# Nanobody design against a sigma-70 region 4 protein

The target is an RNA polymerase sigma-70 region 4 domain-containing protein from Negativicoccus succinicivorans. The site is a mostly helical surface with an adjoining loop.

Target sequence: MIKCNRQARAELEGLREMNARIDALIMDREKLAARATSLARPLSEPVSGTRQSDIANAAAKLVDMGREIDRTIDEYYERKDQILEKINALSDARYRLLLSWYYVQTERLTLEEVADKMGYHHQSLRRLHVLALDAYQKKHFS

Starting nanobody (VHH): QVQLVETGGGLVQPGGSLRLSCTASGFTLSSDDTTWYRQAPGKQRELVAVIMKVGGIPNYTDSVRGRFTISRDNTKNMVYLQMNSLKPEDTAVYYCNVFSSSSWGQGTQVTVSS

Co-folded model of the target and the binder:
């Protein structure tokens, strides 16, 4: 009773968190790339040992961040495919639509925005959300 | 940028049938969820049916379940709404849209009257 849909919540929220993490990693890498461009001034100026070390460190970090982004994107799409298959196994069409639109779409909507798109009052959608999570939990974690 | 065109509306008697069509230019309908909505005079636009991108899985609002069928023809880039056993309460302008779009077509009028 107490943990009726805890595993379902963790799995589905985990997908939203991975999507958000990818956005954050890309933003952080873009910021570092901008700093690295500022450090790499025109060749007409001498490059000091400290500046050259800073440039090399930034370049190495950009490579590392790029690899992490690629790895996270690959994991995200694999997890997304698995979760979509699990959502589509649910028998109630309302549950499938809600969970797909809230958890799986790349654009992260609020529950209120999903309710608006589905034509539900916000309170009714919140109840439907609990029911959808309970069904997912029962189907895939019982 | 997505442009949606709804066709197939008309005047029909209670118990009759109509088939609505949704087509899009500049967009592949199978790449997103496609939804039919309707708006009756003085009411808010409401969801009628959805066909999911993955697997073509349909979803229907309760008032049309068993009477309406949503389907997709990927080779023609069209989505259909087959409406059977029509009732006066189904009278509305019908619109299709995709999840990623906030732009609306002109819709197609369905009128169910004796």
């Amino acid at each position: 009773m107490i943990k009726c849909n805890r595993q379902a919540r963790a799995e589905l929220e985990g997908l939203r968190e991975m999507n958000a993490r990818i956005d954050a990693l890309i933003m952080d890498r873009e910021k570092l790339a901008a700093r690295a461009t500022s450090l790499a001034r025109p060749l007409s100026e001498p490059v000091s040992g400290t500046r050259q070390s800073d440039i090399a460190n930034a370049a190495a970090k950009l490579v590392d961040m790029g690899r992490e982004i690629d790895r996270t994107i690959d994991e995200y799409y694999e997890r997304k495919d698995q979760i979509l298959e699990k959502i589509n196994a649910l028998s109630d069409a309302r549950y499938r639509l809600l969970l797909s639109w809230y958890y799986v779409q790349t654009e992260r909507l609020t529950l209120e925005e999903v309710a608006d798109k589905m034509g539900y009052h916000h309170q009714s959608l919140r109840r439907l959300h609990v029911l959808a999570l309970d069904a997912y939990q029962k189907k895939h974690f019982s | 940028q997505v442009q949606l065109v709804e066709t197939g509306g008309g005047l029909v008697q209670p118990g009759g049938s109509l088939r609505l069509s949704c087509t899009a230019s500049g967009f592949t309908l199978s790449s997103d969820d496609t939804t039919w909505y309707r708006q009756a005079p003085g009411k808010q636009r409401e969801l009628v049916a959805v066909i999911m991108k993955v697997g073509g899985i349909p979803n229907y609002t309760d008032s049309v379940r068993g009477r309406f069928t949503i389907s997709r023809d990927n080779t023609k880039n069209m989505v259909y709404l087959q409406m059977n056993s029509l009732k006066p309460e189904d009278t509305a302008v019908y619109y299709c849209n995709v999840f990623s779009s906030s732009s609306w077509g002109q819709g197609t009028q369905v009128t169910v009257s004796s």

All structures and outcomes here are computed predictions, with no measured affinity behind them. Each variant is compared with the parent, meaning the best design so far, and replacements are always in the binder.

## 1. Positions 55 and 99

G to I at position 55 and F to I at position 99: a much worse binder, by prediction. In the parent, F99 of CDR3 rests against target W101, Q105, L109 and K117 and makes a backbone hydrogen bond to K117, while G55 has no steady partner. The variant cannot be placed confidently. Losing the broad aromatic ring is the likelier cause, though it isn't isolated.

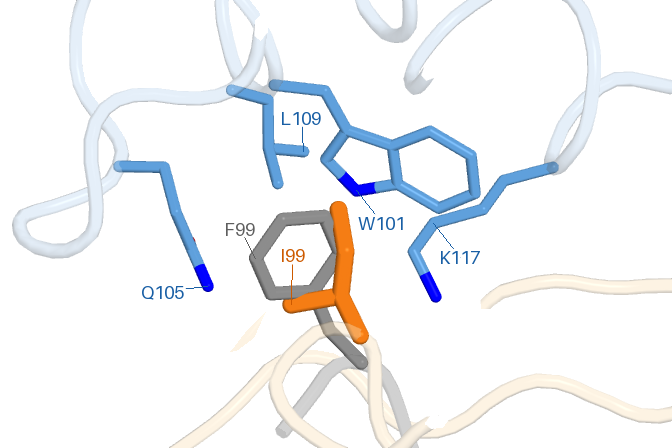
F to I at position 99, with the old side chain gray, the new one orange, and target W101, Q105, L109 and K117 blue. In every panel, a dashed line is a polar contact in that particular model; the description keeps to bonds found in a majority of the models.

## 2. Positions 33, 58 and 99

In terms of predicted binding, D to E at position 33, P to A at position 58 and F to I at position 99 are a large step backward. The parent's D33 hydrogen-bonds to target W101, and its P58 makes a backbone hydrogen bond to target R96. No reliable complex emerges. The ring is missing again, and the longer glutamate may overshoot its partner.

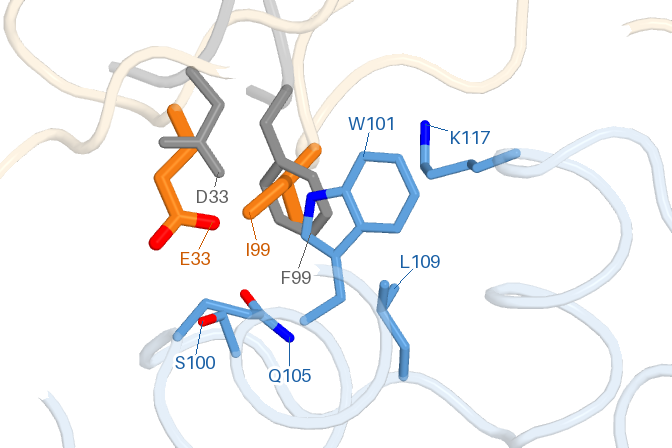
F to I at position 99 and D to E at position 33, near target W101, Q105 and K117.

## 3. Positions 33 and 59

With D to Y at position 33 and N to D at position 59, the binder is expected to grip far less tightly. A bulky ring replaces the small hydrogen-bond acceptor beside target W101, and a charge appears where binder N59 meets target A93. Either could hurt, but the binding geometry is too uncertain to say.

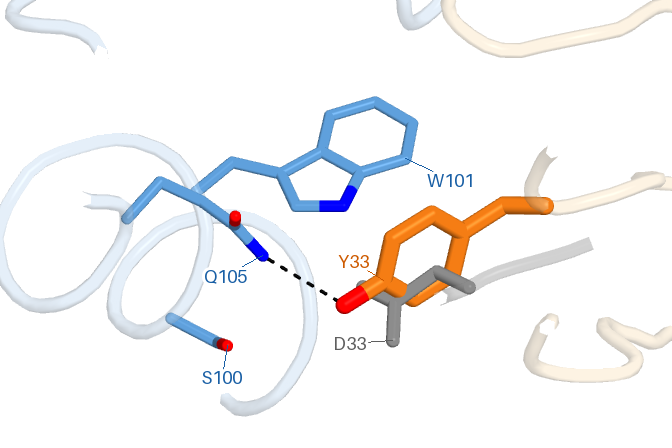
D to Y at position 33, near target S100, W101 and Q105.

## 4. Positions 57 and 58

I to Q at position 57 and P to I at position 58: a worse binder, as modelled. Binder Q57 keeps the isoleucine's packing against target N88 and R96 and adds hydrogen bonds to both. Binder I58, however, only grazes target A93 and R96, losing the backbone hydrogen bond. That bond, or proline's stiffening of CDR2, may be worth more than the gains.

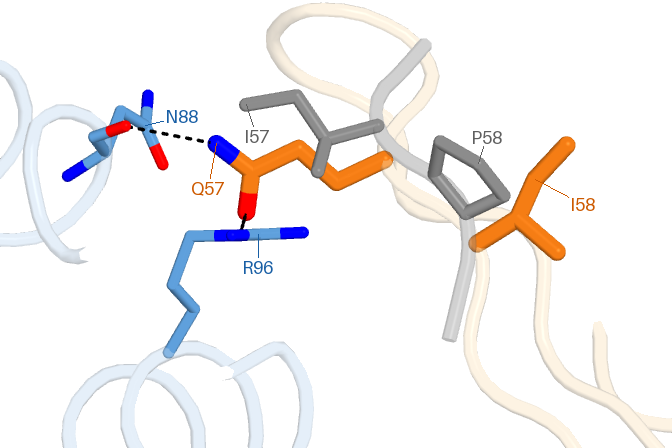
I to Q at position 57 and P to I at position 58, near target N88 and R96.

## 5. Positions 33, 50 and 59

D to N at position 33, V to L at position 50 and N to Q at position 59 set predicted binding back sharply. In the parent, V50 sits on target L97 and W101, D33 bonds to that tryptophan, and N59 touches target A93. The replacements look conservative, yet yield no trustworthy placement. Two longer side chains may crowd a snug surface, or the lost charge may matter.

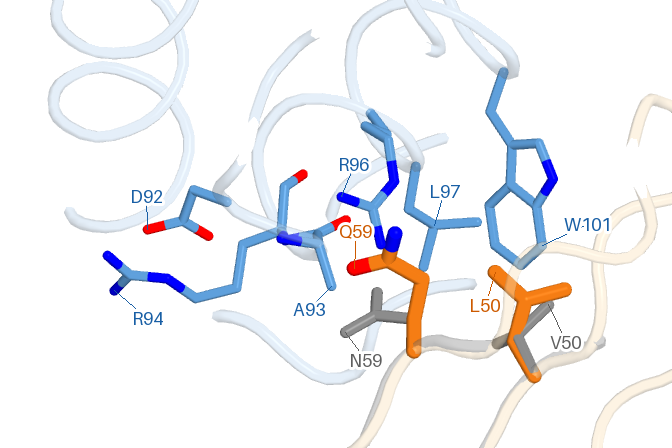
N to Q at position 59 and V to L at position 50, overlaid on the parent's pose near target A93, L97 and W101.

## 6. Positions 59 and 99

The form carrying N to D at position 59 and F to R at position 99 is predicted to hold on much more weakly. Without a dependable pose, the old contacts with target A93 and the W101 patch cannot be followed. Arginine plausibly makes a poor substitute for a phenyl ring beside the target's positive K117.

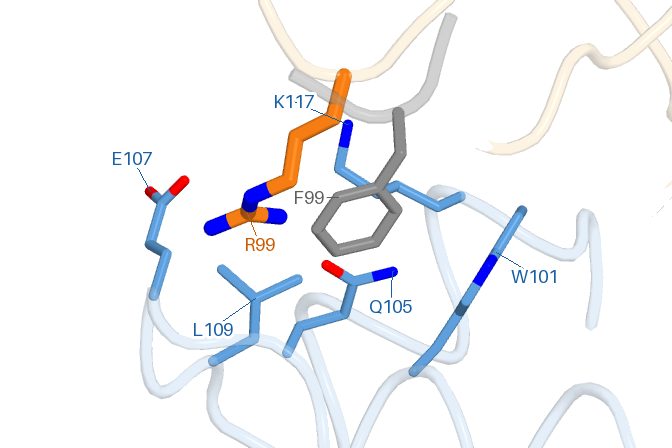
F to R at position 99, overlaid on the parent's pose near target W101, E107 and K117.

## 7. Positions 54, 57 and 59

V to W at position 54, I to D at position 57 and N to Y at position 59: a far better binder, by prediction. Where binder V54 only brushes target L84 and N88, tryptophan covers target L84, S100 and V104. Binder Y59 extends the contact with target A93 to R94 and L97, and binder T35 now meets target W101.

Binder D57 gives up packing against target N88 and R96, keeping only a faint touch on R96. The two rings probably outweigh that loss by burying more helix surface. This becomes the parent, with all three replacements.

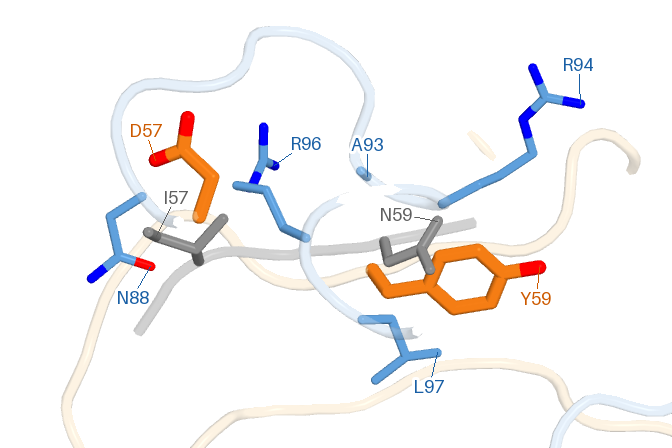
N to Y at position 59 and I to D at position 57, near target N88, A93, R94, R96 and L97.

## 8. Positions 53 and 100

For computed binding, K to T at position 53 and S to H at position 100 are neither a gain nor a loss. Threonine drops a marginal contact with target Q105, while histidine firms up one with target E107. Binder W54 trades target V104 for N88, and binder D57 gains a backbone hydrogen bond to N88. These shifts may be minor or may cancel, and the parent stays.

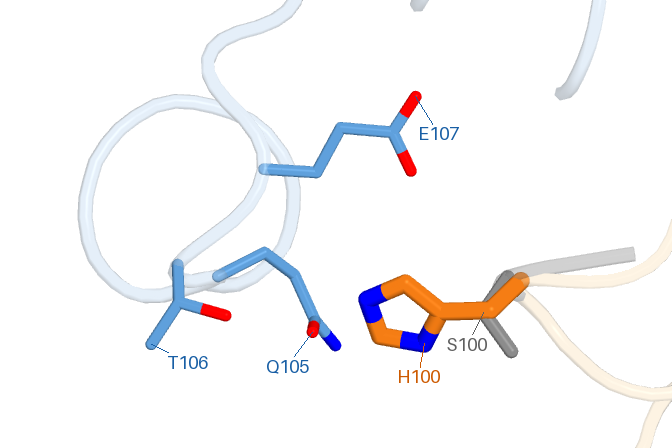
S to H at position 100, near target Q105, T106 and E107.

## 9. Positions 35 and 59

With T to L at position 35 and Y to R at position 59, the modelled grip is far looser. The parent's T35 touches target W101, and its Y59 lies across target A93, R94 and L97. The variant finds no convincing pose. Leucine may be too large, and arginine would bring positive charge near target R94.

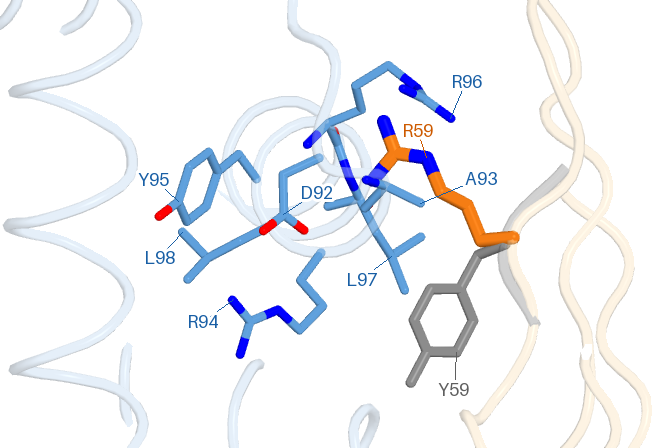
Y to R at position 59, overlaid on the parent's pose near target A93, R94 and L97.

## 10. Positions 55, 56 and 99

G to P at position 55, G to I at position 56 and F to E at position 99: predicted to be a worse binder. Binder E99 forms a salt bridge with target K117, but loses the ring's packing and sits near the like-charged target E107. Binder T35 also leaves target W101.

Proline, like glycine, only skims target N88. There are gains, including binder I56 against target L84, N88 and R96, but they apparently cannot make up for the phenylalanine.

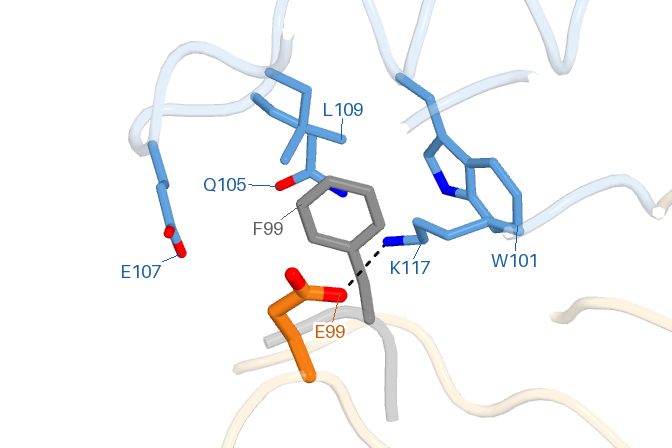
F to E at position 99, near target W101, E107, L109 and K117.

## 11. Positions 55 and 102

In predicted binding, G to I at position 55 and S to T at position 102 improve on the parent. Glycine hardly reaches target N88, whereas isoleucine nestles against target I87, N88 and R96. Binder G56 also gains a backbone hydrogen bond to N88.

Position 102 has no steady contact either way, so I55 is the likely contributor. That also points to position 99 as the trouble in variant 1, although the background differs. Both replacements carry forward.

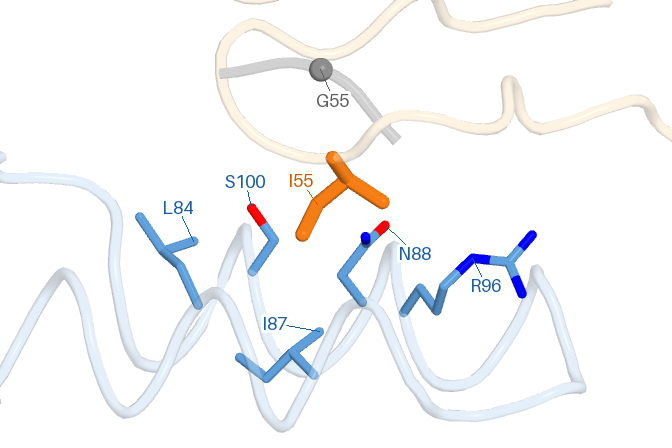
G to I at position 55, near target I87, N88 and R96.

## 12. Positions 54, 55 and 57

The form with W to D at position 54, I to N at position 55 and D to Q at position 57 is expected to grip much less tightly. Aspartate keeps target L84 but loses V104, and asparagine merely grazes target N88. Glutamine leans on target R96, but the pose shifts and binder G56 loses its backbone bond. Smaller polar groups seem ill suited to this largely nonpolar patch.

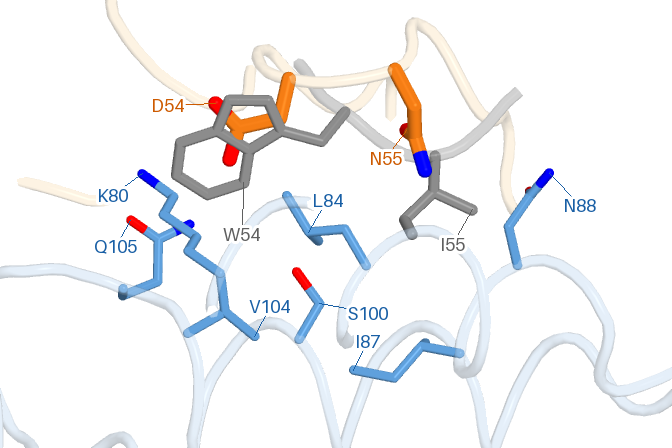
W to D at position 54 and I to N at position 55, near target L84, I87, N88 and V104.

## 13. Positions 33 and 54

D to G at position 33 and W to Q at position 54: a much worse binder, as computed. Glycine forfeits the aspartate's hydrogen bonds to target W101 and Q105. Glutamine makes a backbone hydrogen bond to target N88 but gives up L84 and V104, and binder I55 loses target I87. Both the polar and the packing losses could contribute.

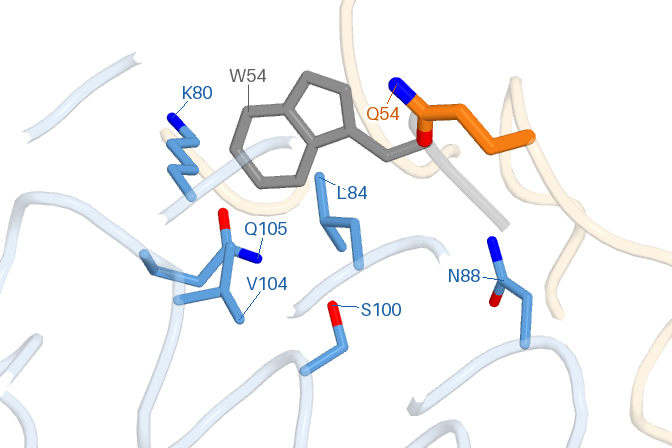
W to Q at position 54, near target L84, N88 and V104.

## 14. Positions 52 and 56

M to Q at position 52 and G to N at position 56 are a step forward in predicted binding. Glutamine keeps methionine's contact with target L97 and adds a hydrogen bond to target S100, suggesting that similar reach with a polar tip suits this spot. Binder N56 retains the backbone bond to target N88, and binder W54 gains one too. Binder I55 exchanges target N88 for target S100. Credit can't be divided, and both replacements join the parent.

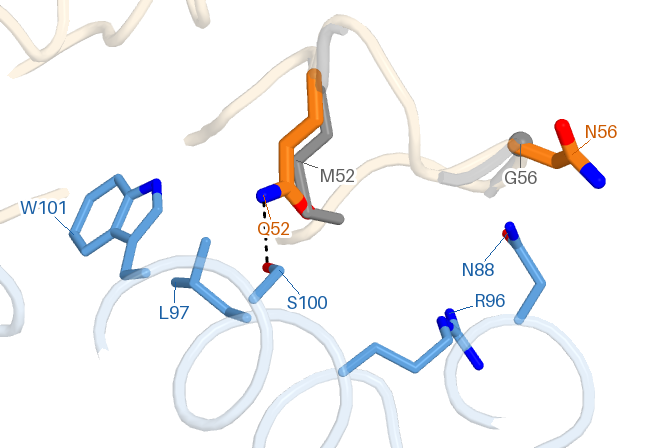
M to Q at position 52 and G to N at position 56, near target N88, L97 and S100.

## 15. Positions 33, 56 and 100

With D to F at position 33, N to K at position 56 and S to K at position 100, the predicted hold is much weaker. Phenylalanine touches target W101 and Q105 but cannot reproduce aspartate's hydrogen bonds. The lysines add packing against target N88 and E107, while binder Q52, W54 and I55 lose target L97, K80 and I87, respectively. Bulk appears to be no substitute for polar pairing at position 33.

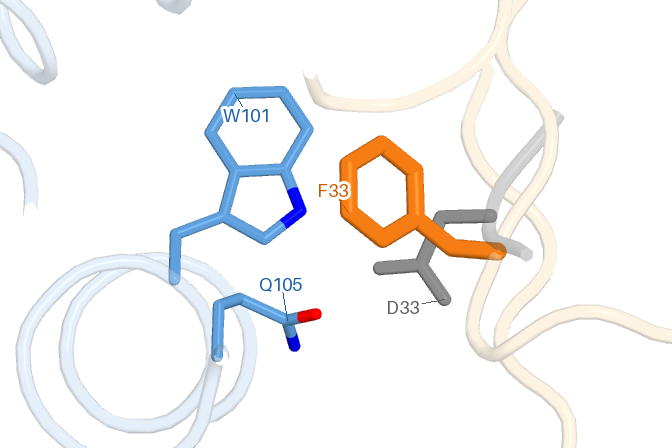
D to F at position 33, near target W101 and Q105.

## 16. Positions 52 and 59

Q to Y at position 52 and Y to V at position 59: a far worse binder, by prediction. Binder Y52 stays on target L97 and bonds to its backbone, but the bond to target S100 goes. Valine reaches only target A93, leaving R94 and L97. Binder T35, W54 and I55 each lose an interaction too, so the disturbance seems to spread despite some new packing.

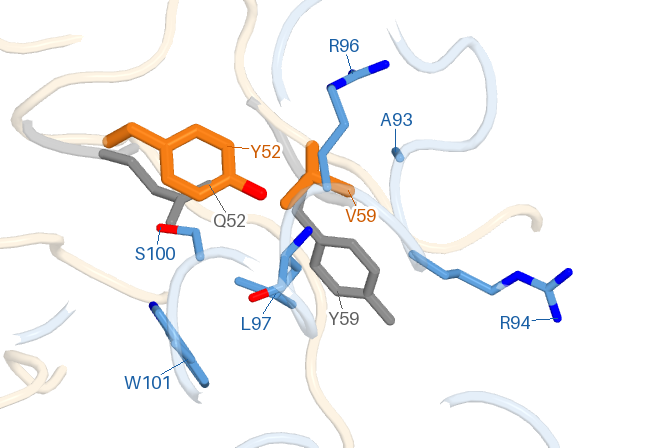
Q to Y at position 52 and Y to V at position 59, near target A93, R94, L97 and S100.

## What this target wants

The best design is variant 14, predicted to bind far better than the start. It accumulates Q52, W54, I55, N56, D57, Y59 and T102.

Final sequence: QVQLVETGGGLVQPGGSLRLSCTASGFTLSSDDTTWYRQAPGKQRELVAVIQKWINDPYYTDSVRGRFTISRDNTKNMVYLQMNSLKPEDTAVYYCNVFSSTSWGQGTQVTVSS

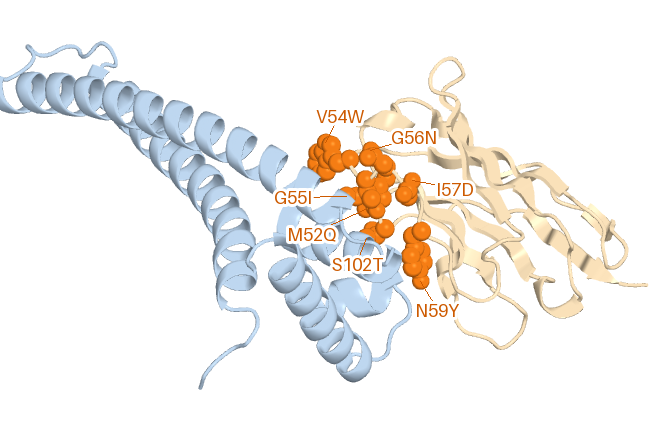
The final complex, with the target pale blue, the binder pale orange and side chains that differ from the start as orange spheres.

The predictions favor keeping the binder's contacts around target W101: aromatic F99, small hydrogen-bonding D33, and compact T35 and V50. Framework Y37 and L47 support these at target K117 and M118, though neither is varied.

In CDR2, they favor large rings at 54 and 59 to cover the helices around target L84 and L97, a branched hydrophobe at 55 beside target I87, and glutamine at 52 to reach target S100. Binder positions 54 and 56 add backbone hydrogen bonds to target N88.

They disfavor replacing binder D33 or F99, shrinking 54 or 59, and putting charge at 54, 59 or 99, even when a salt bridge results. Since every variant combines replacements, these single-position preferences remain inferences.